Client: What chemical problem does the site on this target, a GIY-YIG homing endonuclease from Neoptera, pose?

Consultant: It mixes greasy side chains with charged and polar groups. A binder must cover the former while compensating the latter for any water they lose. All structures and binding outcomes here are computed, not measured.

Client: The target reads: MSKFVITFIVPLKEYSCELEQTLRSLAWQTEILSYRHLEQTVVGQFSDPALGRRWRQGIQRTSFTYLLLDPGVTCNLPERSAKLPQPQVWATFLASIFYVGKGKRARPFAHLYQAASVRGGATTKADKKVKRILKIWNCGLGVVCLHVFQNIIPAEAFTREAAMLDALGLANLCNTRGGEYYGVAATWSARQKKQLGIYFLYRAMMVFLNEGERQLRPADIP

The starting 83-residue minibinder reads: MSEESRRIVEEIIRIVEEALARGEEEISIPGYRPSAAELRALIRYFVRKYGRENVEIERNRVADLERVLRSGRRLRDNTTRIL

Predicted starting complex, target first:
Amino acid sequence: MSKFVITFIVPLKEYSCELEQTLRSLAWQTEILSYRHLEQTVVGQFSDPALGRRWRQGIQRTSFTYLLLDPGVTCNLPERSAKLPQPQVWATFLASIFYVGKGKRARPFAHLYQAASVRGGATTKADKKVKRILKIWNCGLGVVCLHVFQNIIPAEAFTREAAMLDALGLANLCNTRGGEYYGVAATWSARQKKQLGIYFLYRAMMVFLNEGERQLRPADIP
Amino acid sequence: MSEESRRIVEEIIRIVEEALARGEEEISIPGYRPSAAELRALIRYFVRKYGRENVEIERNRVADLERVLRSGRRLRDNTTRIL
């Protein structure tokens, strides 16, 4: 008997088991949409004035979550999505994400300003996300900054960020730390937290496909 | 191991054994990332049936799976030996 080799050819990124299952399942969209009740529970709690909770960093609805996407991977996905199999659109969107964040006002632009400072020689300190921004700019492209889940309280932004980080897996991202859950989601199983994050990522993809791909180059920052 | 995982393992075994019957010695399984339990089951099956010295299992991680599937070409970069 001669030797033989079995080679599994897999995507470069290895997500959580639950997210990977969506890439293998023929019923993936139905399964993801079935997780909507998890979001409804979380949103209901953060929006309920009768709970009287003192949420971290207040109850002002000025927070959002955002994703940084690599346009070398998306390749104008919103313009192409109608001509592609939907599982391919899903896989491509997920593969493009290199950073998950939360903030207020111009928080995502701080990362771009930091990258511009490194590019211009004002500092040599660059974390993983700044290095990725510089690599994208050096290829002649702009960084895609997708604002998702806007007009939310900070505790909700923390929770949405944490769920997306857990679903994607920290090793696949330029993020250095996992997120923090608030409210009832903090008590959920690891599986439920991943299912919540999968739902958020699917909704983020829908936002991206509807809004289009806007690239931010060094010349585009104030 | 779940029933879905068991079915997947059986399908992979079938694909590999059909390729072996055709005389192939390099069998690519594109687009599937086995779980730890699935991998253990596959290793157990092939090692028991064909002998450890005759079986190699590896993972090739690619940035553009669709390009690889279309070309049929195995990218040697990012290959990790599993067995």

Do L to V at position 20 and E to M at position 56 make it bind less effectively?

Consultant: No, the prediction is about equal. These mutations fall in helix 1 and strand 2, and neither the start nor the mutant has a credible docked pose. The start remains the incumbent, our best design so far.

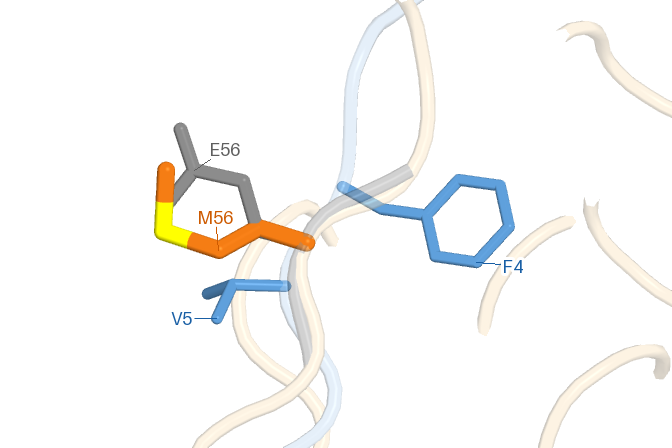
E to M at position 56 near target F4 and V5, with old side chains gray, new ones orange and target residues blue. Only one of the repeated predictions is pictured each time, with dashes for its possible hydrogen bonds; some don't hold up in repeat predictions, and the text doesn't count them.

Client: Rate E to D at position 25, in a loop, with S to F at position 28, in strand 1.

Consultant: Most likely neutral for predicted binding. A shorter acid and a new aromatic ring leave the placement uncertain, so neither is kept.

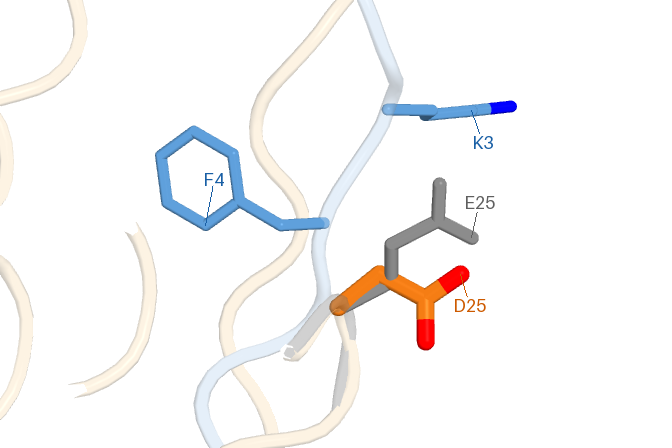
E to D at position 25, with target K3 and F4.

Client: Would R to I at position 33 outcompete the incumbent?

Consultant: Plausibly not; they are modelled as evenly matched. Trading this loop's positive charge for a hydrophobe yields no reliable pose.

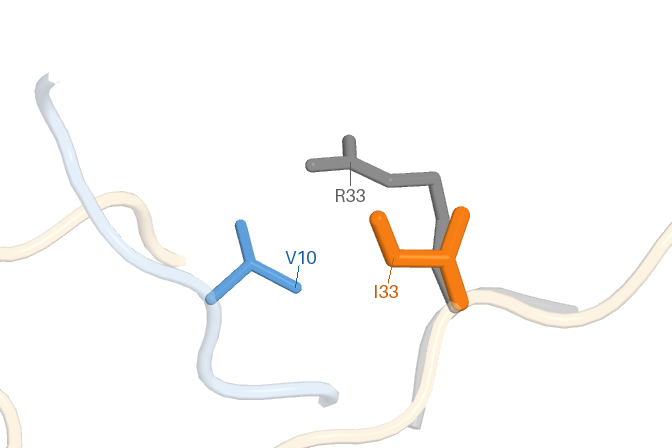
R to I at position 33, with target V10.

Client: Does that same mutation weaken binding when paired with E to R at position 56?

Consultant: No, it is predicted to be equally effective. Even with strand 2's charge reversed here, there are no trustworthy contacts to interpret. The start stays.

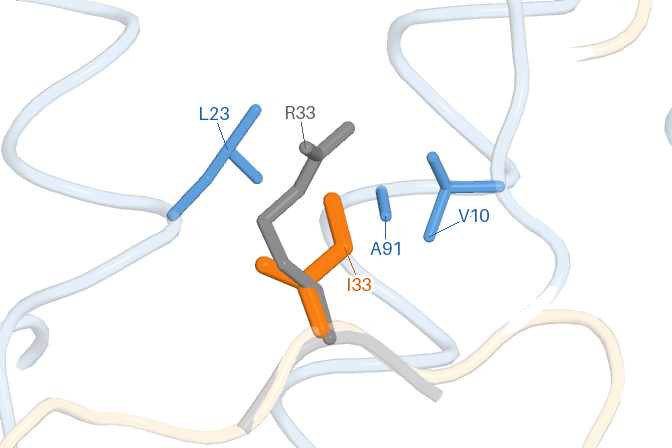
R to I at position 33, with target V10, L23 and A91.

Client: How do you rate S to D at position 28 with E to Q at position 38?

Consultant: Probably neutral, as computed. Strand 1 gains a charge and helix 2 loses one, but docking stays unresolved and the incumbent stands.

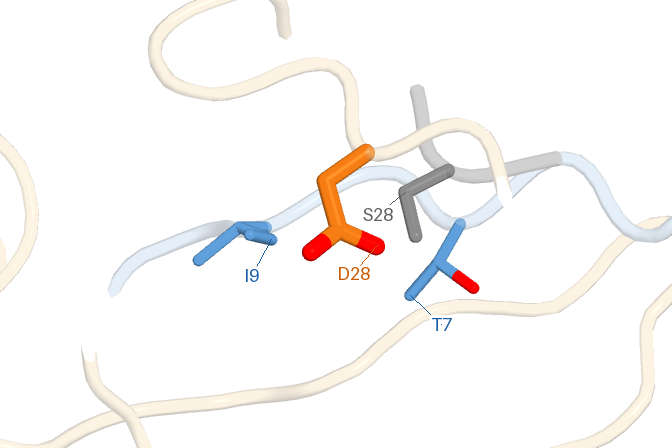
S to D at position 28, with target T7 and I9.

Client: Would E to L at position 4 with E to F at position 58 beat the incumbent?

Consultant: Yes, by a large predicted margin, and a well-defined pose appears. Binder L4, in helix 1, rests against target R24, S25 and L26. Binder F58, in strand 2, covers target V5 and forms backbone hydrogen bonds with I6 and F8. Hydrophobes are presumably cheaper to bury here than acids, though the credit cannot be divided. Both are carried forward.

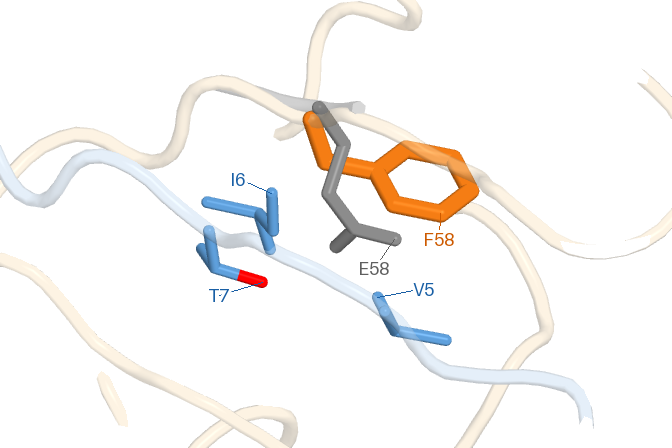
E to F at position 58, with target V5, I6 and T7.

Client: Do R to L at position 7 and L to H at position 65 impair binding?

Consultant: No, predicted binding improves. In helix 1, binder R7 only grazes target L26, whereas L7 nestles against it, a natural hydrophobic match. In helix 3, binder H65 keeps the old contact with target G72 and adds I9. Elsewhere, binder Y32 gains target Q88 while binder V62 loses V73. Either mutation could be responsible, and both join the incumbent.

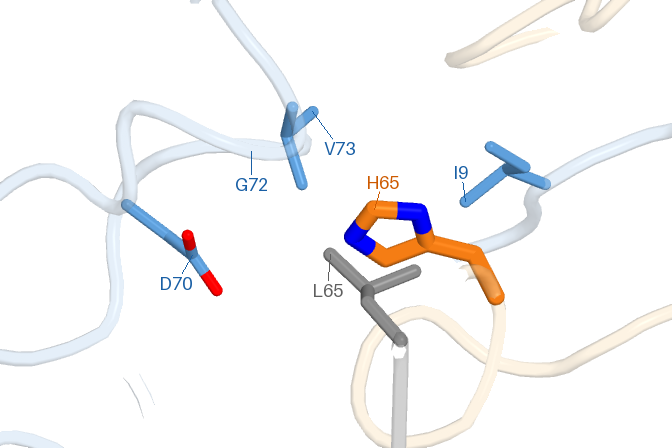
L to H at position 65, with target I9, D70, G72 and V73.

Client: Rate G to P at position 31 with A to V at position 63.

Consultant: Most likely very harmful: the predicted pose dissolves. The binder's loop residue G31 has a backbone hydrogen bond to target I9, while A63, in helix 3, merely brushes target K135. Proline lacks an amide hydrogen and restricts the backbone, so I suspect it, but the valine may contribute. Both are dropped.

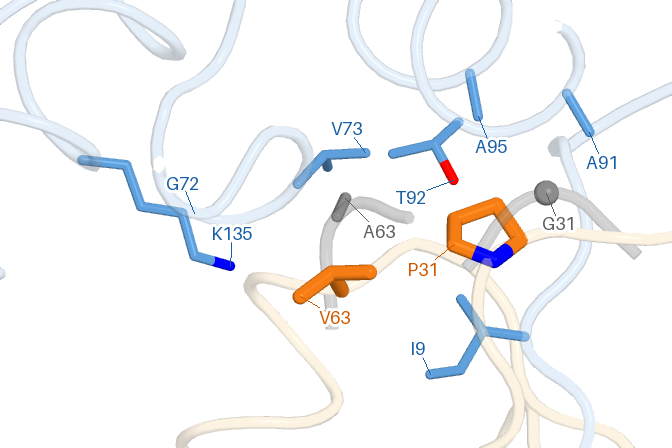
G to P at position 31 and A to V at position 63, with target I9, A91, T92 and K135.

Client: Would E to N at position 66 win against the incumbent?

Consultant: Plausibly not; the predictions are level. Both side chains touch target C139 from helix 3. Asparagine adds a hydrogen bond to target D70, perhaps worth little when water can do the same job. E66 stays.

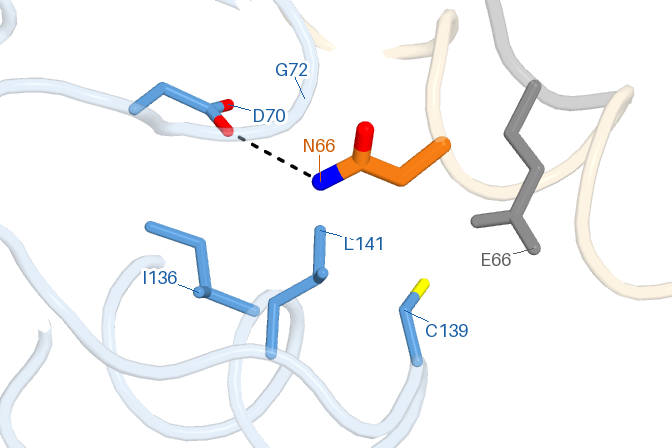
E to N at position 66, with target D70, G72 and C139.

Client: Is the binder less effective with V to M at position 16 and N to W at position 54?

Consultant: Yes, far less by prediction, with no dependable pose left. In the incumbent, V16 in helix 1 contacts target I6, and loop residue N54 bonds backbone to backbone with target F4. Either larger side chain might crowd this pairing, so neither is retained.

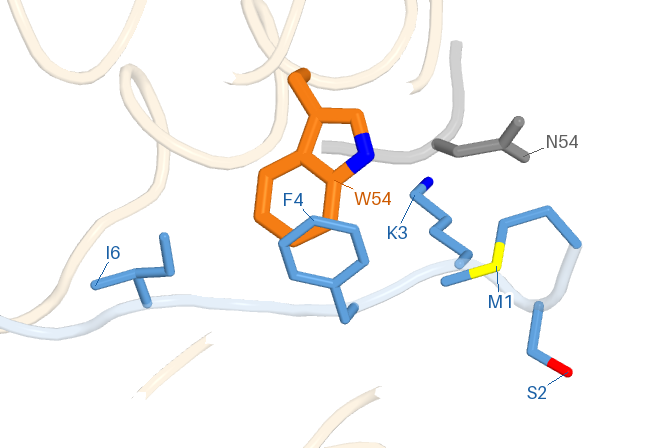
N to W at position 54, with target M1, K3, F4 and I6.

Client: What is your rating for L to E at position 4 with R to E at position 33?

Consultant: Severely harmful, the prediction suggests, and the pose is lost. Binder L4 gives up target R24 and L26. Binder R33 gives up packing with target P11 and E14, a hydrogen bond to K13's backbone and a salt bridge with E20. An acid facing those glutamates would probably be repelled, but the reversal at position 4 could matter as much. The incumbent holds.

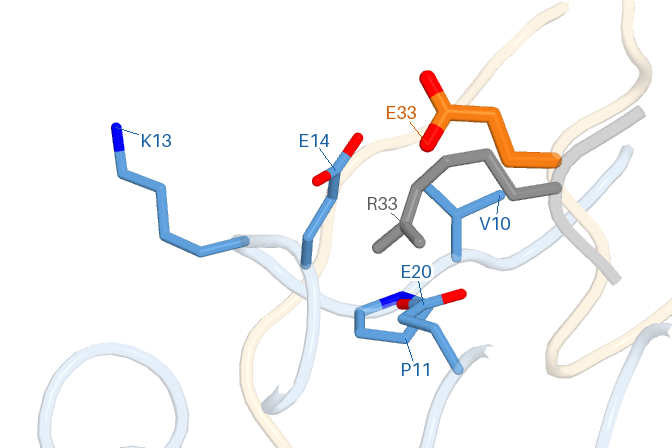
R to E at position 33, with target P11, K13, E14 and E20.

Client: Would F to Y at position 58 with V to I at position 62 outcompete it?

Consultant: Probably not; they are computed to tie. Binder Y58 preserves the old contacts and adds target T7. In helix 3, binder I62 still holds target I9 and V10 and also reaches P11 and A95, while binder Y32 loses Q88. Extra contacts bring no evident benefit, so neither mutation is adopted.

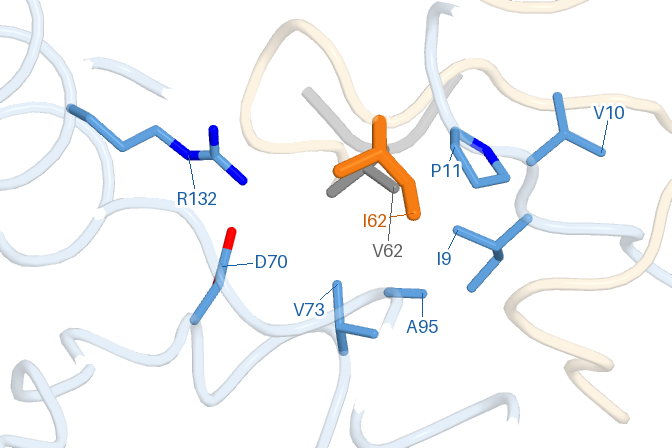
V to I at position 62, with target I9, V10, P11 and A95.

Client: Do E to A at position 26 and E to P at position 56 reduce binding?

Consultant: Yes, the predicted loss is large. Binder A26, in strand 1, sits closer against target V5. But binder P56 only packs against target F4 and I6, where E56 makes backbone hydrogen bonds to both, and binder F46 loses those two residues as well. Proline breaking the strand pairing is the likeliest cause, though it is not isolated. Both are discarded.

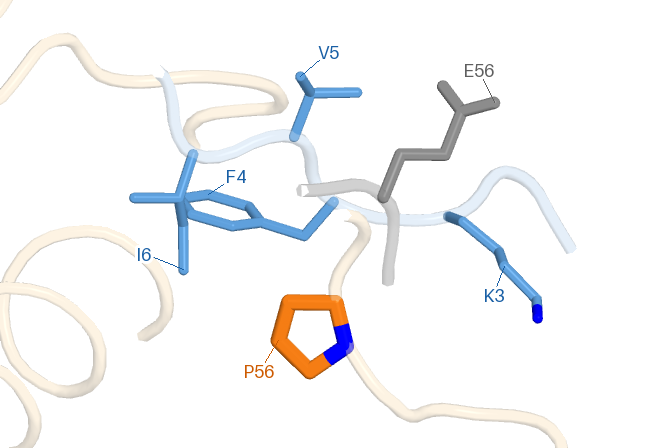
E to P at position 56, with target F4, V5 and I6.

Client: Rate D to N at position 64.

Consultant: Most likely harmful to predicted binding. Binder D64, in helix 3, forms a salt bridge with target K135, while neutral N64 just skims A95 and N172. The two are nearly the same size, which points to the charge. Binder R61's new contact with target V10 apparently cannot compensate, so D64 stays.

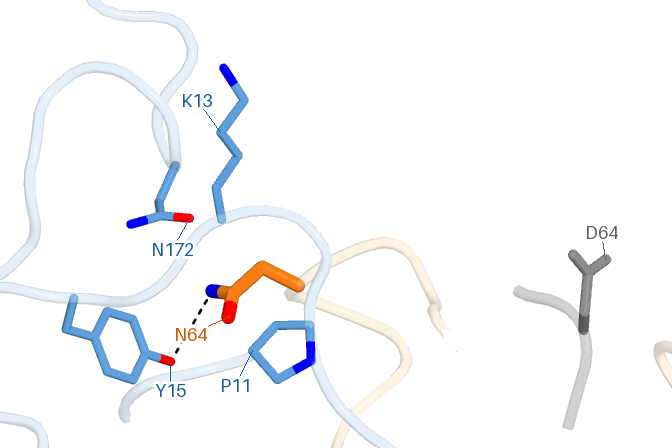
D to N at position 64, with target P11, K13, Y15 and N172.

Client: Would I to V at position 29 outdo the incumbent?

Consultant: Yes, the model suggests it would. In strand 1, binder V29 keeps the backbone bonds to target T7 and I9 and the packing with F8, but lets go of I6. Binder R33 gains packing with target V10 and K13, while binder S28 and Y32 lose I9 and Q88. The smaller side chain may let the strand settle, though the contacts give no clear explanation. V29 is carried forward.

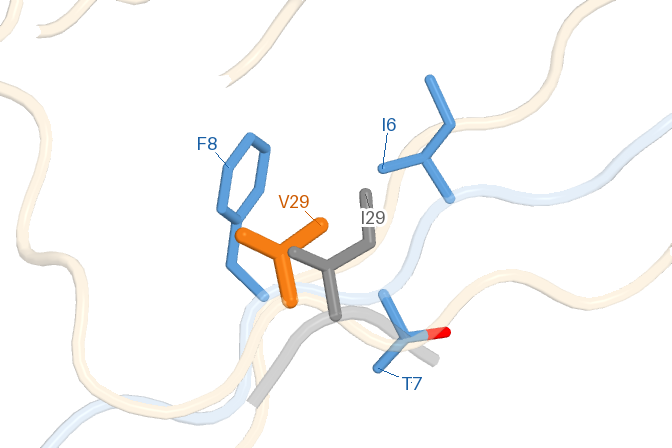
I to V at position 29, with target I6, T7 and F8.

Client: Do G to M at position 31 and D to N at position 64 make binding less effective?

Consultant: Yes, much less in the prediction, and no convincing pose survives. Binder G31's backbone bond to target I9 and D64's bridge to target K135 both vanish. N64 alone is milder in the earlier design, so methionine probably adds harm. As with proline, there may be no room for a side chain here. Neither is kept.

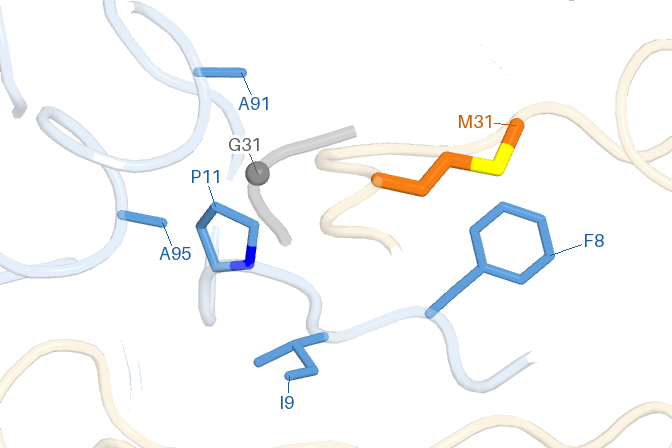
G to M at position 31, with target F8, I9, P11 and A91.

Client: Which design is best overall, and what does this target want?

Consultant: The best carries L4, L7, V29, F58 and H65, and is predicted to bind far better than the start: MSELSRLIVEEIIRIVEEALARGEEEISVPGYRPSAAELRALIRYFVRKYGRENVEIFRNRVADHERVLRSGRRLRDNTTRIL

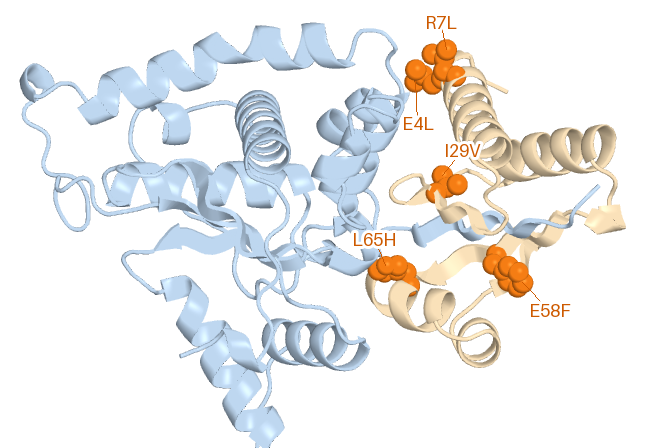
The final complex, with the target pale blue, the binder pale orange and side chains that differ from the start as orange spheres.

Consultant: The predictions favor gripping target F4 through V10 from both sides, using backbone hydrogen bonds from binder positions 25, 27, 29 and 31 along one edge and 54, 56, 58, 60 and 62 along the other. Within that grip they favor valine at 29, glycine at 31 and an aromatic ring at 58 over target V5.

Around it, they favor leucines at binder positions 4 and 7 against target R24 and L26, arginine at 33 near target E14, an acid at 64 for target K135, and histidine at 65 beside target I9 and G72. Apart from 29 and 64, these preferences rest on paired mutations. The predictions argue against proline in the paired backbone, added bulk at 16, 31 or 54, acids at 4 or 33, and neutralizing 64.